# Nanobody replacements against an ABM domain-containing protein

The target is an ABM domain-containing protein from a Planctomycetota bacterium.

Target sequence: MKTILAALFLALSSVSCATTPTASVERILVEFSVQPGQRAEFIEELHKILVDTRAFEGCLAATVWTHELDSDTVWIYEEWEARENQVAYVTWRGETGNTAHLGPYLTGPPRFLWLNEHQ

Starting nanobody binder, numbered sequentially rather than by an antibody scheme: EVQLVESGGGLVQPGGSLRLSCAASGSISSLSVLAWYRQAPGKGRELVAGIISRKITFYADSVKGRFTISRDNAKNTLYLQMNSLRPEDTAVYYCAFLEPNYNPFRITRYWGQGTLVTVSS

Predicted complex (target, then binder):
């Protein structure tokens, strides 16, 4: 009985979670309170809008979020090079009026919730 | 209170250039937006370009690549360099100050008196 010890080299690739440098990244949640029953349609419209958001100068990320236990709230999580970029973006949207059709979906004004990372 | 006075408008041929100036006075925060708007005959007032701080700029699609907004903080003066002018750029151009507001549905605007730009052969 010849036992061939196949040296199975399990290549344990250590997946290091590389920490991204936090300097110069500004993070915000934009919170929308949506009319009951209109959240899915509102999210569909947001995805169309966010194409231009991600192309705006200084936008690093923009993603849509909901909470499992809340049926009427939508968040956009955004990352920006500086807070001034996000203010310029919001001003541009307001002045061009190209998001005015979103108003009827909302029960009130959006909230702008700047986030600070804690380590 | 912010006061805005525009100058530099005039008659120019298609393909020509103009530089508009806006002298701003009063207290302006670092988050305030200074902007140029225009109003063509029979149309509403529309955004042309905006600047926040001294380096964050945005433009209407119709003028991007042809117009340049800039600010001289020492003189508290806003500029619009307009190149490759077209007949559809004919309008009264207004300097504006926008109060900082994180609500895009409620932006308060303060206007200058306007300067006429006419692009015609």
């Amino acid at each position: 009985m010849k036992t061939i010890l196949a040296a199975l080299f399990l290549a344990l690739s250590s997946v290091s979670c590389a920490t991204t440098p936090t300097a110069s990244v500004e993070r915000i949640l934009v919170e929308f309170s949506v009319q009951p029953g209109q959240r899915a349609e509102f999210i569909e419209e947001l995805h169309k809008i966010l194409v231009d958001t991600r192309a705006f100068e200084g936008c690093l990320a923009a993603t849509v979020w909901t909470h499992e236990l809340d049926s009427d709230t939508v968040w956009i999580y955004e990352e920006w090079e500086a807070r001034e970029n996000q203010v310029a973006y919001v001003t541009w949207r307001g002045e061009t009026g190209n998001t005015a059709h979103l108003g009827p979906y909302l029960t009130g004004p959006p909230r702008f919730l700047w986030l600070n990372e804690h380590q | 209170e912010v006061q805005l006075v525009e100058s530099g408008g005039g008659l120019v041929q298609p393909g020509g250039s103009l530089r508009l100036s806006c002298a701003a006075s009063g207290s302006i925060s670092s988050l305030s937006v200074l902007a140029w708007y225009r109003q063509a005959p029979g149309k509403g007032r529309e955004l042309v370009a905006g600047i926040i701080s001294r380096k964050i700029t945005f433009y209407a699609d119709s003028v991007k690549g042809r117009f340049t907004i800039s600010r001289d903080n020492a003189k508290n003066t806003l500029y619009l360099q307009m190149n490759s002018l077209r007949p559809e750029d004919t309008a009264v151009y207004y300097c504006a100050f926008l109060e900082p507001n994180y609500n895009p549905f409620r932006i308060t605007r303060y206007w200058g008196q306007g300067t006429l730009v006419t692009v015609s052969s």

Every structure and every effect on binding described here comes from computation, not from measurement.

## Candidate 1: Y59→W, Y102→D, F105→H, I107→L

These replacements leave predicted binding about the same. The starting design, our first baseline, has no reliable placement on the target for comparison. In the candidate, CDR2 residue W59 makes a backbone hydrogen bond to target W92. In CDR3, H105 hydrogen-bonds to target Q86 and rests against V90, F112 and W114, while binder L107 meets target T91 and D102 finds no lasting partner. These contacts bring no clear advantage, so the baseline stays.

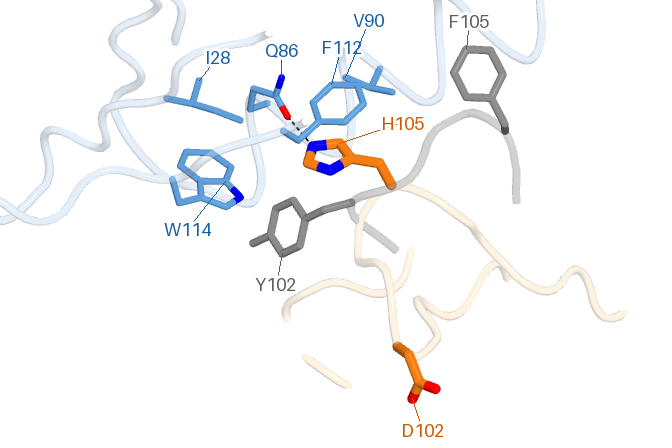
F105→H and Y102→D near target Q86, V90, F112 and W114, with the old binder overlaid on the new pose, old side chains gray, new ones orange and target residues blue. In every panel, a dashed line is a polar contact in that particular model; only those that persist from model to model count as bonds in the text.

## Candidate 2: F105→W

F105→W is predicted to bind about as well as the baseline. The larger CDR3 ring lies against target P109 and P110. Aromatic rings often pair well with proline, but here the pairing earns no clear gain and is not kept.

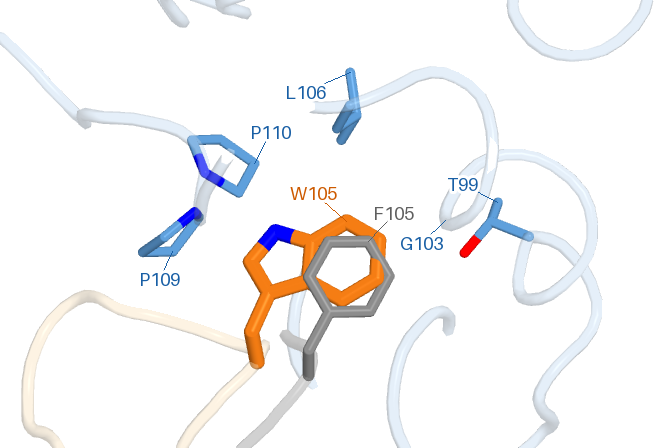
F105→W with target T99, G103, L106, P109 and P110.

## Candidate 3: F58→T, R109→P

This pair is predicted to weaken binding. It removes an aromatic ring from CDR2 and swaps a CDR3 charge for backbone-restricting proline. Neither design docks reliably, so contacts cannot explain the loss.

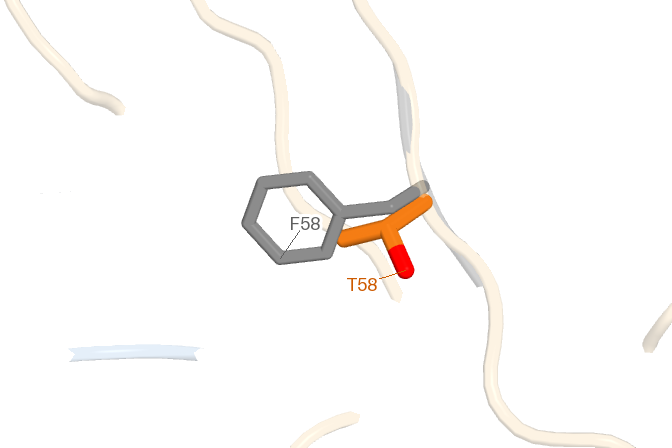
F58→T, with the old binder overlaid on the new pose and no target residue close enough to draw.

## Candidate 4: I56→Q, F105→L

Predicted binding is essentially unchanged by this pair. CDR2 position 56 becomes polar and CDR3 position 105 loses its ring, but the binder's placement remains uncertain, and neither replacement is kept.

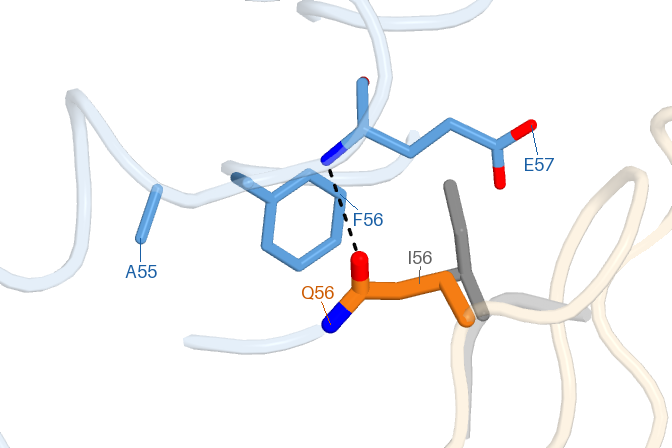
I56→Q near target A55, F56 and E57, with the old binder overlaid on the new pose.

## Candidate 5: I52→E, I56→H, Y102→F, F105→W

This combination is a poorer predicted binder. Two hydrophobic CDR2 residues become charged or polar, while CDR3 loses a hydroxyl and gains a larger ring. With no dependable pose before or after, the cause is unresolved.

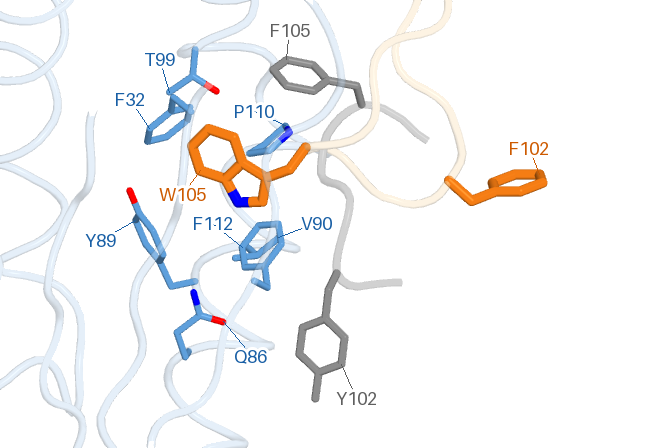
F105→W and Y102→F with target residues including Q86, Y89, V90, P110 and F112.

## Candidate 6: I52→F, Y59→G, F105→W, R109→S

With these replacements, the nanobody is predicted to bind worse. Binder positions 52 and 105 grow while 59 and 109 shrink, and there are still no trustworthy contacts to interpret.

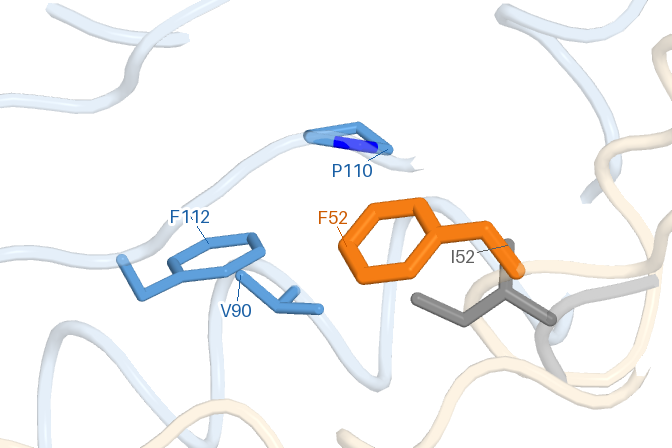
I52→F near target V90, P110 and F112, with the old binder overlaid on the new pose.

## Candidate 7: V33→T, I107→V

These two replacements are predicted to weaken binding. Both are modest: threonine adds polarity at similar size in CDR1, and valine trims a carbon in CDR3. The pose stays uncertain and offers no explanation.

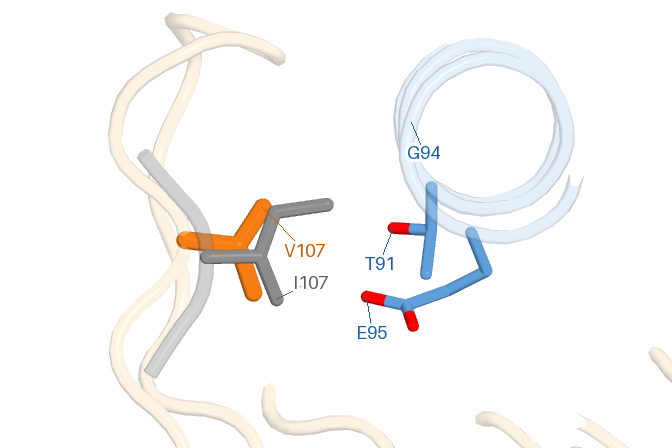
I107→V with target T91, G94 and E95.

## Candidate 8: R54→N, R109→K

This pair is predicted to bind better and becomes the baseline. The binder now has a defined placement, with K109 in CDR3 forming a salt bridge to E95 on a target helix. N54 in CDR2 makes no persistent contact.

Arginine is also positive, so charge at 109 alone is not the explanation. Lysine's smaller tip may fit better, or removing bulky R54 may let CDR2 settle. The two effects cannot be separated here.

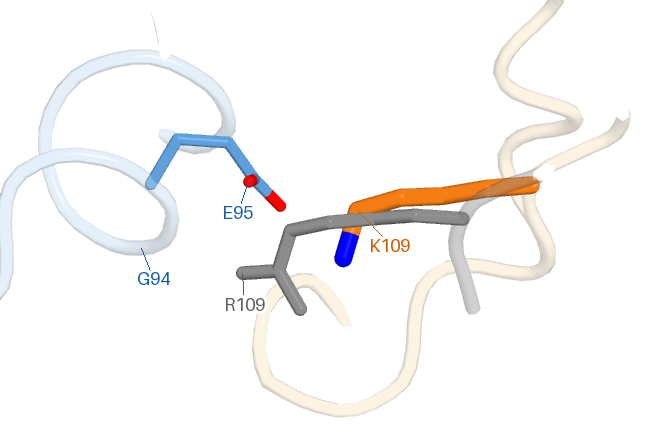
R109→K with target G94 and E95.

## Candidate 9: I56→L, I107→M

The modelled interface deteriorates with this pair. In the baseline, binder I56 sits against target E84, N85 and A88, and binder I107 only grazes target T91 and E95. Afterward, the placement becomes unreliable. Both new residues are hydrophobic but lack isoleucine's branch next to the backbone, which suggests that shape matters at one or both sites.

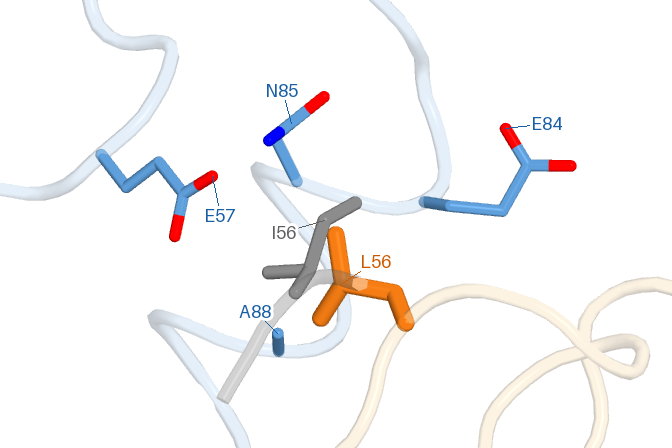
I56→L with target E57, E84, N85 and A88.

## Candidate 10: I52→V

I52→V alone is predicted to strengthen binding and is carried forward. Isoleucine at this CDR2 position contacts target E84 and V87, whereas valine contacts E84 and A88. CDR1 also engages: binder S30 hydrogen-bonds to target E84, and binder L31 meets target R83.

Because the replacement is isolated, it can take the credit. Removing one carbon plausibly lets both loops sit closer to the helix while preserving a branched hydrophobic surface.

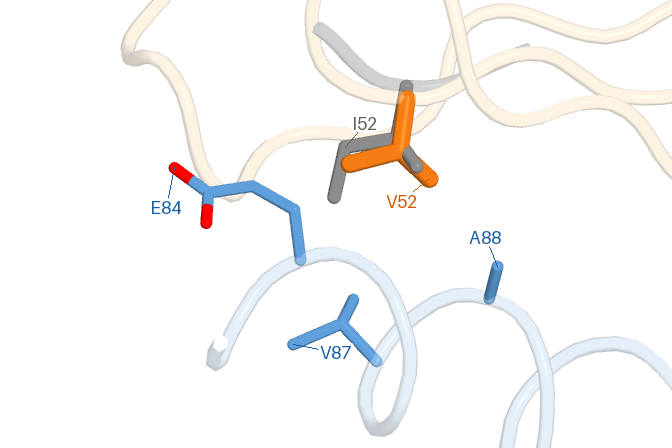
I52→V with target E84, V87 and A88.

## Candidate 11: I56→V, N101→D

Predicted binding holds about level with this pair, and the baseline stays. Binder V56 keeps isoleucine's contacts with target E84, N85 and A88, so the extra carbon appears dispensable. CDR3 position 101 has no stable partner in either form. The hydrogen bond from binder S30 to target E84 disappears without an evident net cost.

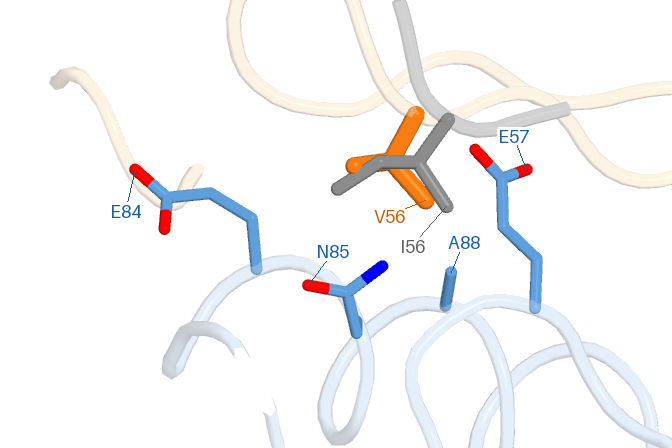
I56→V with target E57, E84, N85 and A88.

## Candidate 12: S32→G, I56→V, P104→R, F105→N

This combination is a better predicted binder and becomes the baseline. In CDR3, P104 contacts target V90 and F112, but its successor R104 has no lasting partner. Binder F105 lies against target P110 and F112, whereas N105 meets P109. Meanwhile, the unchanged binder N103 comes to rest against target F112 and hydrogen-bonds to its backbone.

Elsewhere, CDR1 position 32 still lacks a steady contact, and binder V56 preserves isoleucine's partners. Binder V52 gains target V87, while binder S30 loses its bond to target E84. Removing a rigid proline and a large ring may let CDR3 bring N103 into place, although no single replacement can be credited.

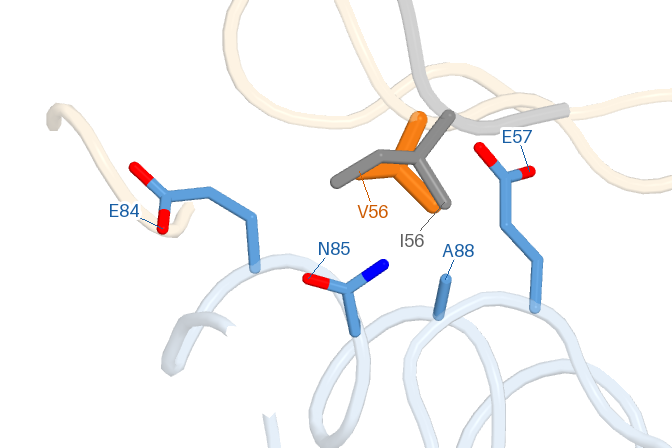
I56→V beside target E57, E84, N85 and A88.

## Candidate 13: V33→F, I107→R

This pair is predicted to bind far worse. In the baseline, binder V33 fits against target T91, and binder I107 just brushes target E95. The candidate loses its defined pose. Phenylalanine may crowd the helix, or arginine may disturb the nearby salt bridge from binder K109. Placing a positive charge near a glutamate does not guarantee a useful pairing.

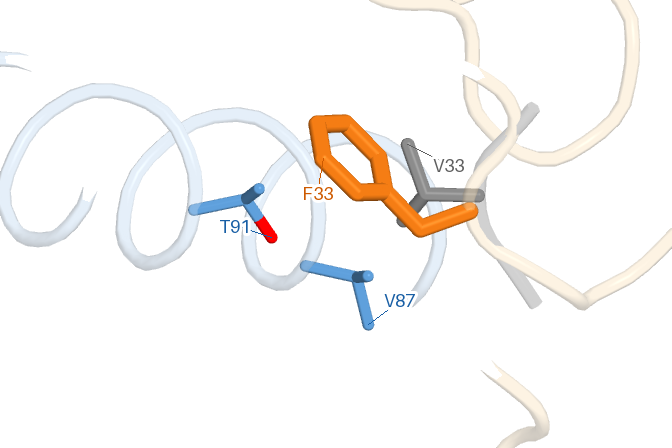
V33→F near target V87 and T91, with the variant overlaid on the earlier design's pose.

## Candidate 14: V52→K, F58→M

The modelled interface deteriorates sharply with these CDR2 replacements. Beforehand, binder V52 contacts target E84, V87 and A88, while binder F58 nestles among target F56, A88, T91 and W92. Afterward, no reliable placement remains.

Lysine could in principle pair with target E84, but it brings length and charge to a partly hydrophobic spot. Methionine gives up a flat ring that seems suited to its aromatic neighbors. Either or both could cause the loss.

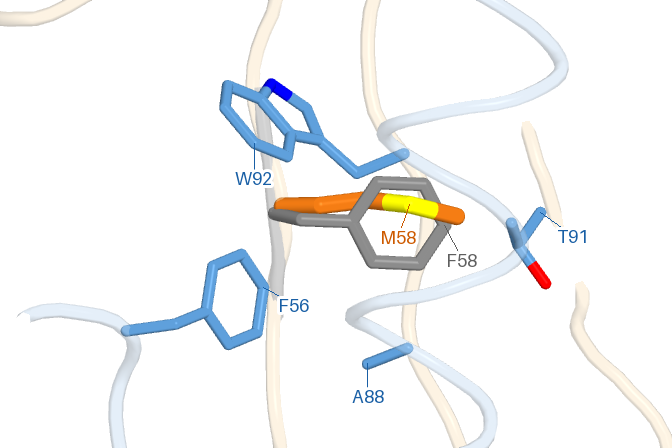
F58→M near target F56, A88, T91 and W92, with the variant overlaid on the earlier design's pose.

## Candidate 15: K55→R, E99→D, N103→T, R104→Y

Together these make a poorer predicted binder. R55 in CDR2 gains only glancing contact with target A82, E84 and N85, and CDR3 positions 99 and 104 remain without stable partners. Binder T103 loses asparagine's packing and hydrogen bond with target F112, and binder Y102 loses a hydrogen bond to target T91. These losses are the likeliest cause, though the replacements are confounded.

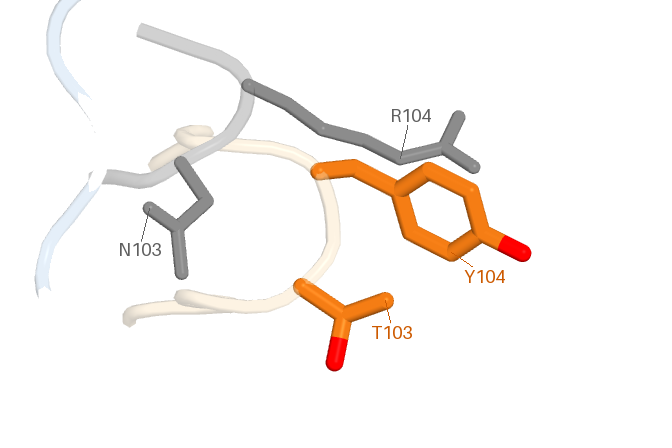
N103→T and R104→Y, with the old binder overlaid on the new pose and no target residue close enough to draw.

## Candidate 16: N103→T

By itself, N103→T is predicted to weaken binding. The contacts with target F112 vanish again, as does the bond from binder Y102 to target T91. This replacement is therefore enough to reproduce the previous candidate's lost contacts. Threonine is polar too, but its shorter, branched side chain probably cannot reach the target backbone as asparagine's amide can.

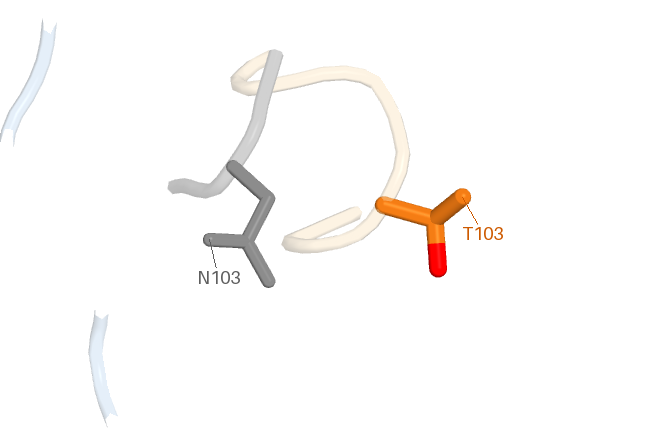
N103→T, with the old binder overlaid on the new pose and no target residue within drawing range.

## Candidate 17: K55→G, N101→D

The modelled interface improves with this pair, and both replacements join the baseline. Neither position contacts the target steadily, before or after, but CDR2 rearranges. Binder N54 gains a hydrogen bond to target N85, and binder V56 gains target E57. Binder S53 and V56 release target E84, and binder V52 releases target V87.

Glycine allows backbone angles that other residues disfavor, which may help the loop reseat. N101→D also appears in the neutral candidate 11, pointing toward glycine as the contributor without isolating it.

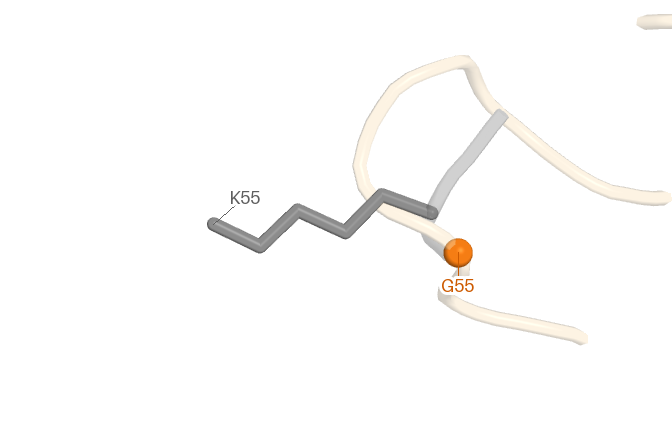
K55→G, with no target residue close enough to draw.

## Candidate 18: V52→I, N54→R, V56→I, K109→R

Restoring these starting residues gives a far poorer predicted binder. In the baseline, binder V52 contacts target E84 and A88, N54 contacts target E84 and hydrogen-bonds to N85, V56 meets target E57, and K109 pairs with target E95. With all four enlarged, the pose becomes unreliable. Crowding is a reasonable inference, consistent with candidate 10, but the individual costs here are unknown.

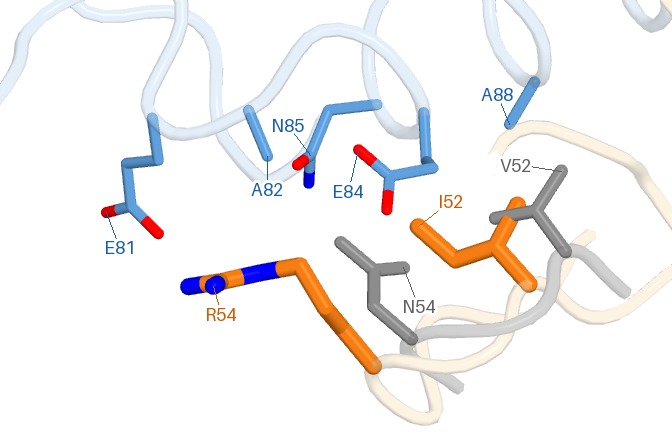
N54→R and V52→I with target E81, A82, E84, N85 and A88.

## The final design

Candidate 17 is the best design overall and is predicted to bind far better than the start, with a confidently modelled interface. It carries S32→G, I52→V, R54→N, K55→G, I56→V, N101→D, P104→R, F105→N and R109→K.

Final sequence: EVQLVESGGGLVQPGGSLRLSCAASGSISSLGVLAWYRQAPGKGRELVAGIVSNGVTFYADSVKGRFTISRDNAKNTLYLQMNSLRPEDTAVYYCAFLEPDYNRNRITKYWGQGTLVTVSS

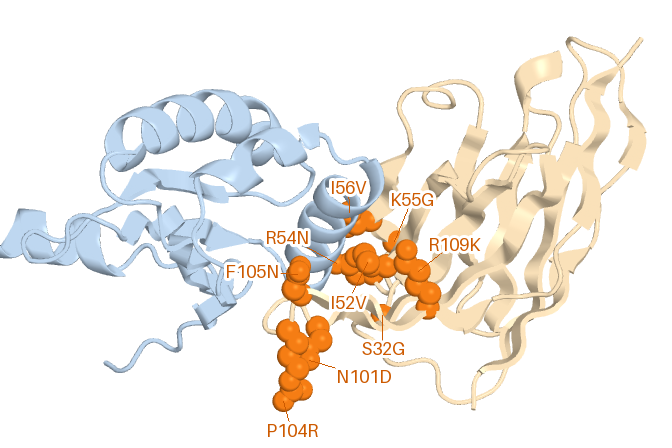
The final complex, with the target pale blue, the binder pale orange and side chains that differ from the start shown as orange spheres.

## What this target wants from a binder

The predictions favor compact side chains along the target's helical stretch from E84 to E95. Binder V52, against target E84 and A88, has the most direct support. Alongside it, binder L31 meets target E84, V33 meets target T91, N54 offers an amide to target N85, and V56 reaches target loop residue E57, perhaps helped by flexible G55. Binder F58 supplies an aromatic ring to the patch of target F56, A88, T91 and W92.

At target E95, the favored arrangement is a salt bridge from binder K109, supported by a hydrogen bond from framework Y37 and packing from framework L47, though neither framework position is tested. In CDR3, Y102 lays its ring against target V90 and F112 and hydrogen-bonds to T91. Asparagine is favored over threonine at binder position 103, where it bonds to the backbone of target F112, and binder N105 adds contact with target P109.

The predictions argue directly against isoleucine at binder position 52 and threonine at 103. Less certainly, because the evidence comes from combined replacements, they disfavor charge or a ring at 52, bulk at 33, loss of the ring at 58, and arginine at 54, 107 or 109.